The target is an HMA domain-containing protein from Pseudomonadota.

Target sequence: MFKGWKYNREAQVEHITLNVDGMKCGGCENGIKTALSACDGVAEVTASHKDKTVAVGFDPAKVSLEQIKQTIVAQGFQVS

Starting minibinder sequence: SLREIIKIRILRKLRKVRRKARRTRSAKTRRQIRILANGIREQVAEGYLEDAIQNLKLAIRIVNQ

In silico complex, binder last:
């Protein structure tokens, strides 16, 4: 039976939207998206300087929410 | 002025990074650098030089990986 791969087949992707201040233009969005997409376990990133949000889809087994927040802070922005 | 000097240095370094990225075999790296370069130029044009420097540092790390 081919059920032995269950734990590897269903990656848990969590989605969260963070409030992020300090993004001033599309260039800041590009930096955040690129930095987060380089993290293992981050699947999707949407950043909006107009809405002051960063939406992230990620696998919590590979990357933590705290690591995601720290990545954004390292780019020079504030997460609340 | 100091800010104009910083602007020139950012753009000069960005050209070097872009040349290095064009020589890489990684299509992902080339795309990442293209995206960051567009953003850095926008940040410089808007006067957000500190933000441009952070993106430039990221771009340097990517091309040197």
């Amino acid at each position: 039976m081919f059920k032995g791969w269950k734990y590897n087949r269903e990656a848990q992707v969590e989605h969260i939207t963070l409030n992020v201040d300090g993004m001033k233009c599309g260039g800041c969005e590009n930096g955040i998206k690129t930095a987060l997409s380089a993290c293992d376990g981050v699947a999707e990133v949407t950043a909006s300087h107009k809405d002051k949000t960063v939406a992230v889809g990620f696998d919590p087994a590979k990357v933590s929410l705290e690591q995601i927040k720290q990545t954004i802070v390292a780019q020079g922005f504030q997460v609340s | 002025s100091l800010r104009e000097i910083i602007k020139i240095r950012i753009l000069r370094k960005l050209r070097k990074v872009r040349r290095k990225a064009r020589r890489t075999r990684s299509a992902k790296t080339r795309r990442q650098i293209r995206i960051l370069a567009n953003g850095i130029r926008e940040q410089v044009a808007e006067g957000y030089l500190e933000d441009a420097i952070q993106n430039l540092k990221l771009a340097i790390r990517i091309v040197n990986q």

All structures and outcomes are computed, so statements about binding describe the quality of a predicted interface and rest on no experiment.

The first design has glutamate in place of Tyr48, in the loop between the binder's second and third helices, and predicted affinity decreases. The edit trades an aromatic ring for a negative charge, but neither version docks reliably enough for contacts to be assigned. The starting sequence remains the parent, the best design so far and the basis for the next edit.

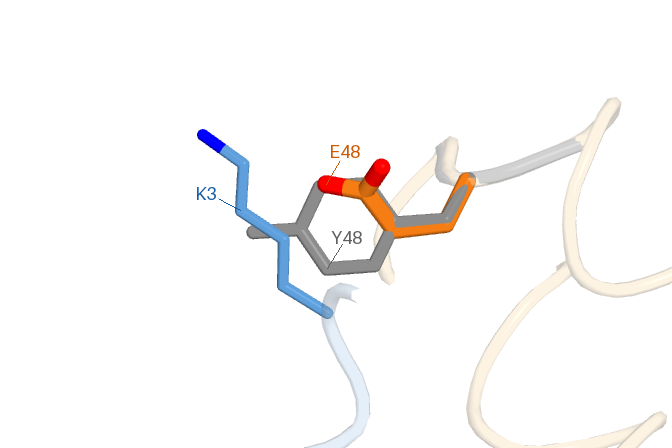
Glutamate (new, orange) in place of binder Tyr48 (old, gray) is shown with target Lys3 (blue), the parent being superimposed on the new pose. These views use one predicted model apiece and draw its polar contacts as dashes; the description keeps to bonds found in a majority of the models.

With asparagine in place of Gln43, in the binder's second helix, the predicted effect is negative. The amide is kept on a side chain one carbon shorter. Without a dependable binding pose, the loss cannot be traced to a particular contact.

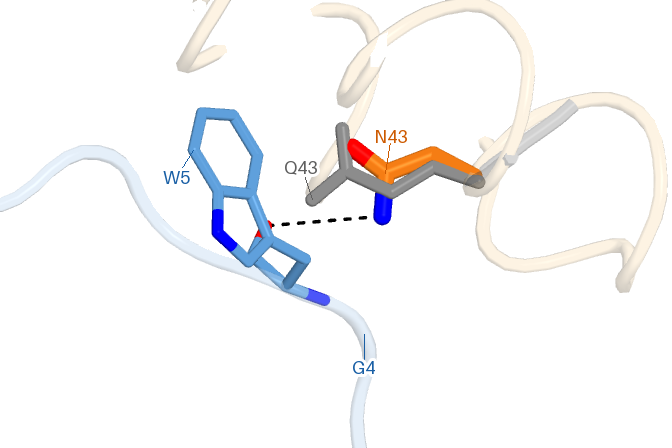
Asparagine in place of binder Gln43 is shown with target Gly4 and Trp5, the parent overlaid on the new pose.

Histidine in place of binder Tyr48 weakens the modelled interaction. The loop retains a ring, though a smaller and more polar one, and the binder's placement is still uncertain.

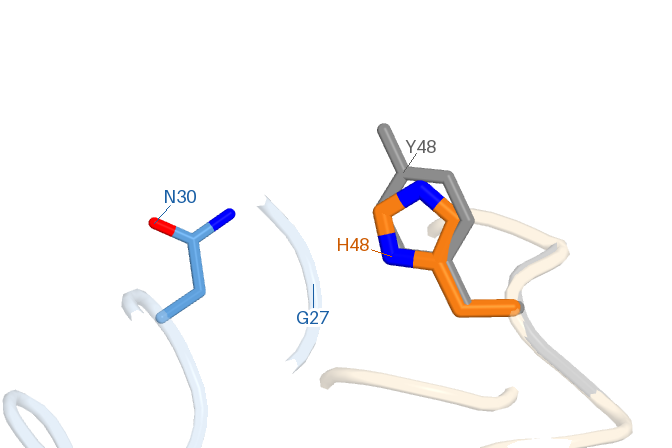
Histidine in place of binder Tyr48 appears with target Gly27 and Asn30, the parent aligned to the new pose.

Predicted affinity also decreases with aspartate in place of binder Tyr48. No reliable pose emerges, but the losses with both acids and with histidine suggest that a large aromatic side chain suits this loop.

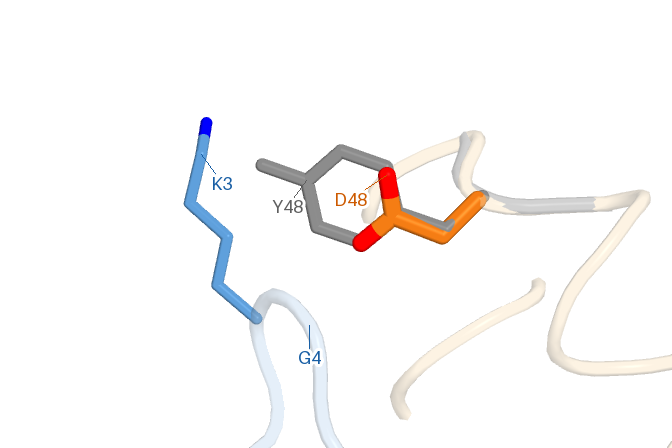
Aspartate in place of binder Tyr48 is drawn with target Lys3 and Gly4, the parent overlaid on the new pose.

The next design combines glutamine in place of Leu36 with tyrosine in place of Glu42, both in the binder's second helix, and the predicted effect is negative. One site becomes polar while the other exchanges its charge for a ring. The docking is unresolved, and neither edit can be singled out as the cause.

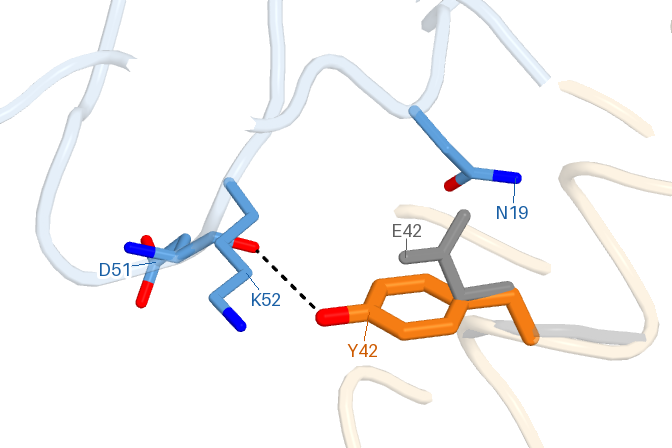
Tyrosine in place of binder Glu42 is shown with the target's Asn19, Asp51 and Lys52, the parent superimposed on the new pose.

With glycine in place of binder Ile35, the modelled interaction gets weaker. Glycine removes a hydrophobic side chain from the second helix and tends to destabilize helices. Either could matter, although there is no trustworthy pose to check against.

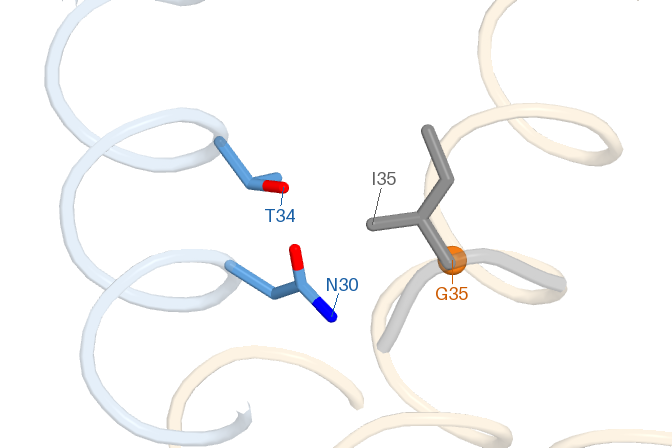
Glycine in place of binder Ile35 is shown with target Asn30 and Thr34.

Serine in place of Asp51 and phenylalanine in place of Asn55, made together in the binder's third helix, decrease predicted affinity. The helix loses a negative charge and an amide while gaining a bulky ring. The two effects cannot be separated, and the binding geometry remains doubtful.

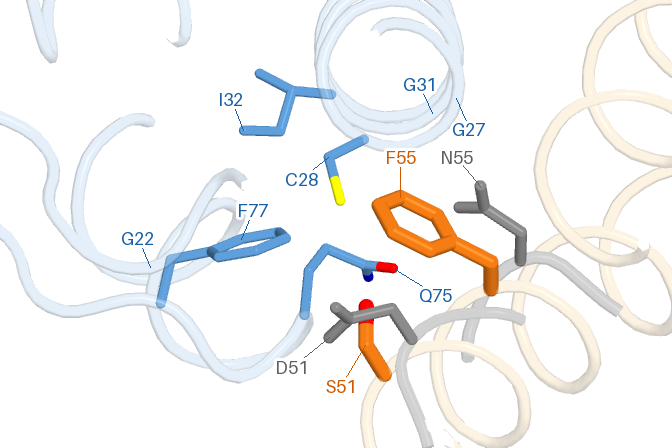
Serine in place of binder Asp51 and phenylalanine in place of binder Asn55 appear with target residues including Gly27, Cys28, Gln75 and Phe77.

The predicted effect of alanine in place of Gln43 together with lysine in place of Ala45 is negative. These edits remove an amide and add a positive charge in the binder's second helix. With no settled pose, contacts offer no explanation.

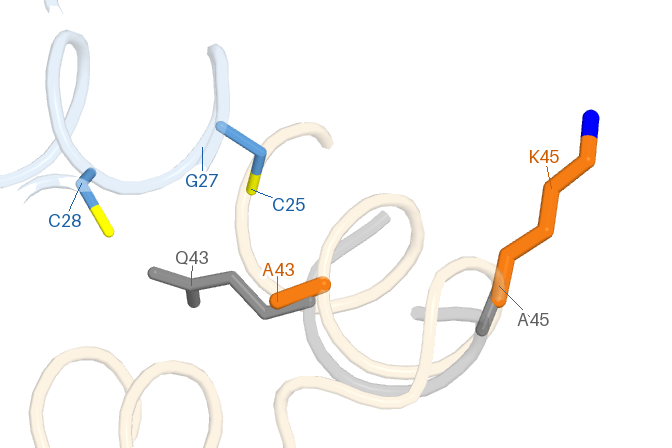
Alanine in place of binder Gln43 and lysine in place of binder Ala45 are drawn with target Cys25, Gly27 and Cys28.

Alanine in place of binder Leu36 makes the modelled interaction weaker. Alanine suits a helix well, so lost hydrophobic surface is a likelier cause than lost helicity, though the uncertain docking leaves this tentative.

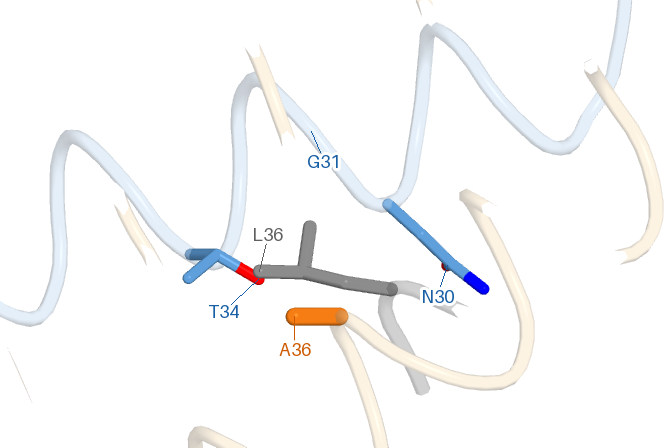
Alanine in place of binder Leu36 is shown with target Asn30, Gly31 and Thr34.

With tyrosine in place of Gly39, in the binder's second helix, predicted affinity decreases. A large ring may be hard to accommodate where there was no side chain, but no dependable pose confirms crowding. The parent is still the starting sequence.

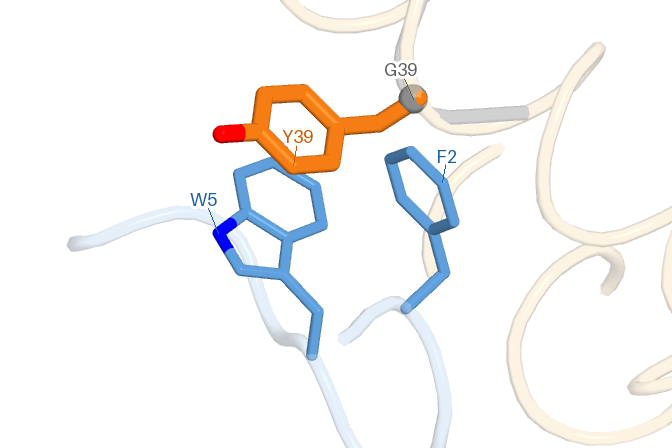
Tyrosine in place of binder Gly39 appears with target Phe2 and Trp5, the parent aligned to the new pose.

Arginine in place of Gln54, in the binder's third helix, increases predicted affinity greatly. The binder now adopts a well-defined pose, in which Arg54 hydrogen-bonds to the backbone of target Gln75 and rests against target Gly76. The target passes from helix to loop here, and backbone carbonyls at a helix end are often free to accept hydrogen bonds. Arginine's reach and positively charged donor group plausibly suit such a site better than glutamine's shorter, neutral side chain. This design becomes the parent.

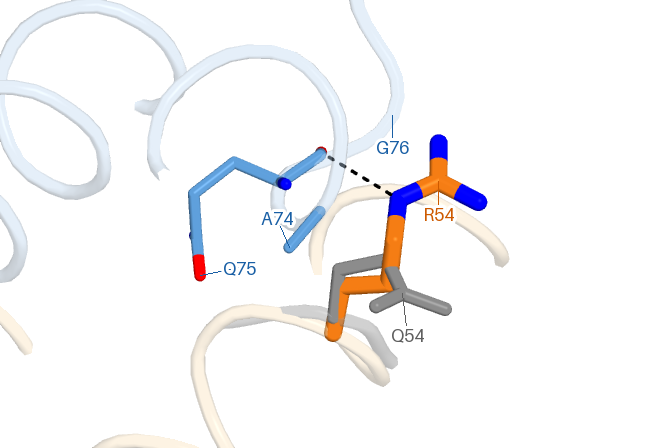
Arginine in place of binder Gln54 is shown with target Ala74, Gln75 and Gly76.

With arginine in place of Lys28, in the binder's second helix, predicted affinity is essentially unchanged. Lysine only grazes target Ser37, whereas arginine forms a hydrogen bond to its backbone. The charge is conserved, and the new bond appears to add little by itself. The parent keeps lysine.

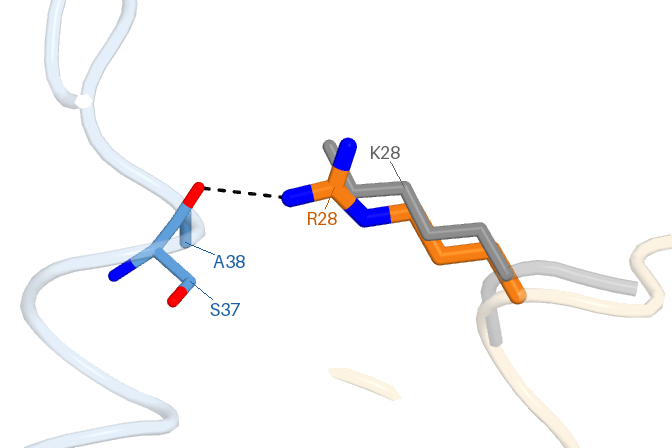
Arginine in place of binder Lys28 is drawn with target Ser37 and Ala38.

When the binder's second helix carries both arginine in place of Lys28 and methionine in place of Gln32, the modelled interaction gets stronger. Arg28 again bonds to the backbone of target Ser37. Where Gln32 lies against target Thr34 alone, Met32 also reaches target Ser37 and Ala38. Because the arginine edit is neutral in isolation, the gain probably comes from the flexible, nonpolar methionine covering these small helical residues, possibly with help from arginine. Both edits are carried forward.

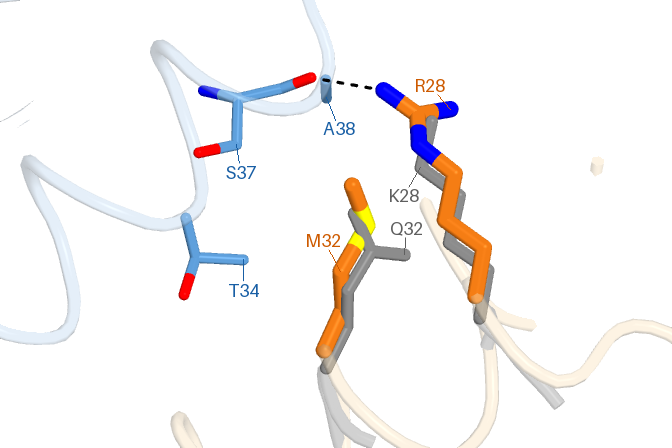
Arginine in place of binder Lys28 and methionine in place of binder Gln32 appear with target Thr34, Ser37 and Ala38.

Tyrosine in place of binder Gln43 has a strongly negative predicted effect. In the parent, glutamine sits against target Gly27, but with tyrosine the complex no longer has a reliable pose. Contact with glycine means a close approach to the target's backbone, which may leave too little room for a rigid ring. The edit is dropped.

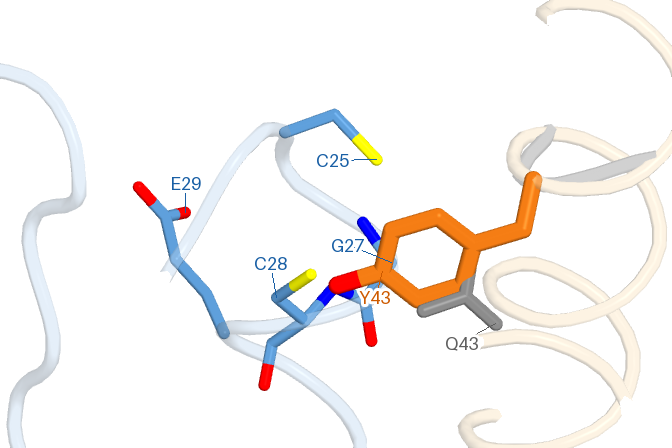
Tyrosine in place of binder Gln43 is shown with target Cys25, Gly27, Cys28 and Glu29, the variant overlaid on the parent's pose.

With isoleucine in place of binder Asp51, predicted affinity decreases sharply. The parent's aspartate forms a salt bridge with target Lys24 and touches target Cys28, while the edited binder cannot be placed with confidence. Isoleucine offers the lysine no opposite charge, suggesting that the ion pair helps anchor the third helix. Aspartate is retained.

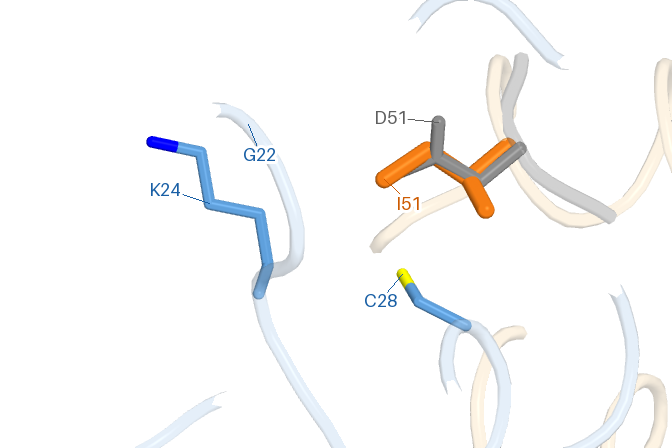
Isoleucine in place of binder Asp51 is drawn with target Gly22, Lys24 and Cys28.

The predicted effect of threonine in place of binder Ile35 is positive. Both residues lie against target Asn30 and hydrogen-bond to it through their own backbone, so the contacts do not explain the gain. A smaller, more polar side chain may be a better neighbour for asparagine, while keeping some of the bulk that glycine lacks. The threonine design becomes the parent.

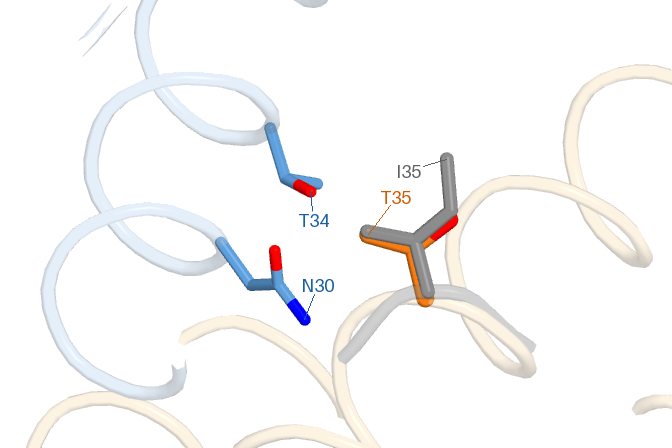
Threonine in place of binder Ile35 is shown with target Asn30 and Thr34.

Histidine in place of binder Tyr48, now tested in this parent, makes the modelled interaction much weaker. Either ring contacts Lys24 and Cys25 in the target loop, so no lost partner accounts for the result. Tyrosine's broader ring may cover the cysteine and the lysine's hydrocarbon stem more effectively, which would also fit the earlier losses at this position. Tyrosine stays.

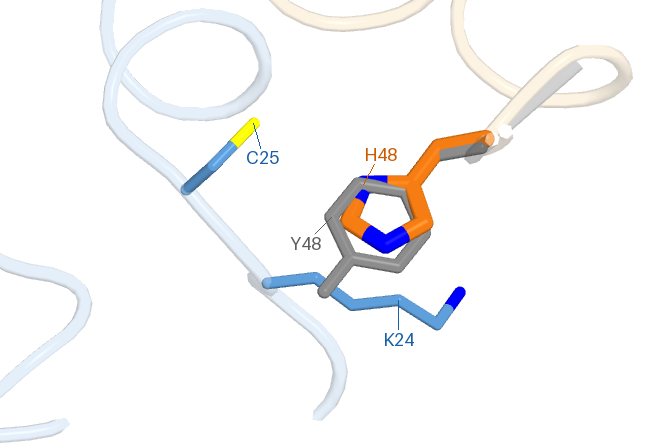
Histidine in place of binder Tyr48 appears with target Lys24 and Cys25.

Proline in place of binder Arg28 brings a large decrease in predicted affinity. Proline cannot donate arginine's hydrogen bond to the backbone of target Ser37, and the whole pose becomes uncertain. Since lysine performs about as well as arginine without that bond, the likelier cause is proline's constrained backbone altering the beginning of the second helix. The parent is unchanged.

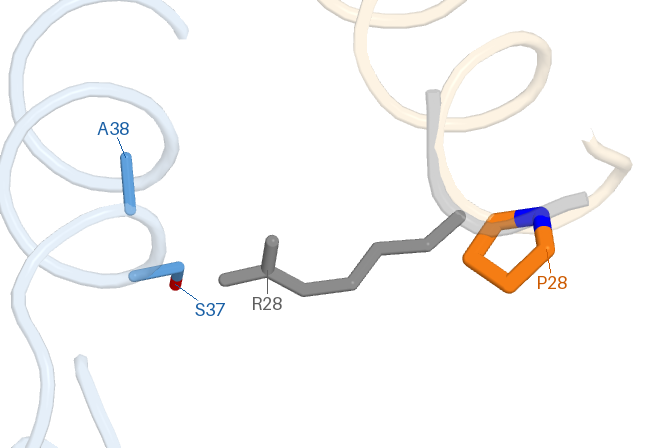
Proline in place of binder Arg28 is drawn with target Ser37 and Ala38, the variant superimposed on the parent's pose.

With leucine in place of binder Gln43, predicted affinity increases. Leucine keeps glutamine's contact with target Gly27 and adds one with target Cys25. A medium-sized aliphatic side chain appears to match this cysteine and glycine surface, consistent with the poorer results for the small, polar asparagine and the bulky tyrosine. The edit is kept.

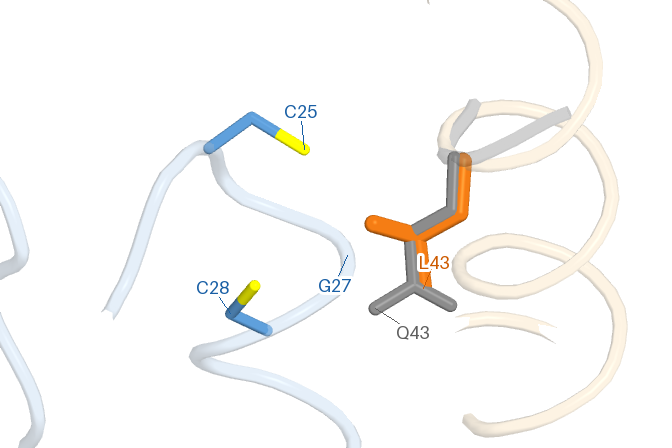
Leucine in place of binder Gln43 is shown with target Cys25, Gly27 and Cys28.

This design is the best overall, with a predicted affinity far above that of the starting binder. It differs from the start at Arg28, Met32, Thr35, Leu43 and Arg54, and its interface is modelled with confidence.

Final sequence: SLREIIKIRILRKLRKVRRKARRTRSARTRRMIRTLANGIRELVAEGYLEDAIRNLKLAIRIVNQ

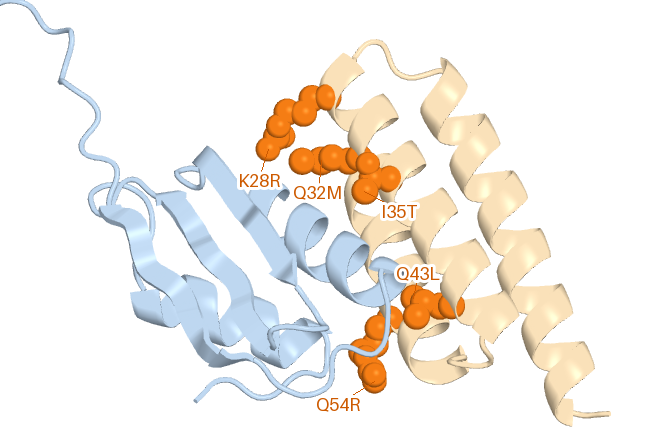
The final complex is shown with the target in pale blue, the binder in pale orange and the side chains that differ from the start as orange spheres.

The predictions favor a binder that combines polar anchors with close packing over the target's small residues. On the binder's third helix, they favor arginine at position 54, reaching the backbone of target Gln75, and an acidic side chain at position 51, paired with target Lys24. Binder Asn55 adds hydrogen bonds to target Gln75 and the backbone of target Gly27, and binder Leu58 covers target Thr34 and Ala35, although neither is tested by a single edit. In the binder's loop, tyrosine is preferred at position 48, against target Lys24 and Cys25.

Along the second helix, the predictions favor nonpolar side chains of moderate size: Met32, which contacts target Thr34 and Ala38 in the final model, Leu36 against target Thr34, and Leu43 against target Cys25 and Gly27. A small polar threonine suits position 35 beside target Asn30. Binder Glu42 lies against target Cys25 and Gly26 and bonds to the backbone of target Gly27, while the bond from binder Arg28 to the backbone of target Ser37 brings little predicted benefit alone.

The binder edits that the predictions most clearly disfavor are a bulky ring at position 43, a hydrophobic replacement for the acid at position 51, a smaller or acidic residue at position 48, and proline at position 28. Glycine at position 35, alanine at position 36 and tyrosine at position 39 also lower predicted affinity, but that evidence comes from designs whose docking is uncertain.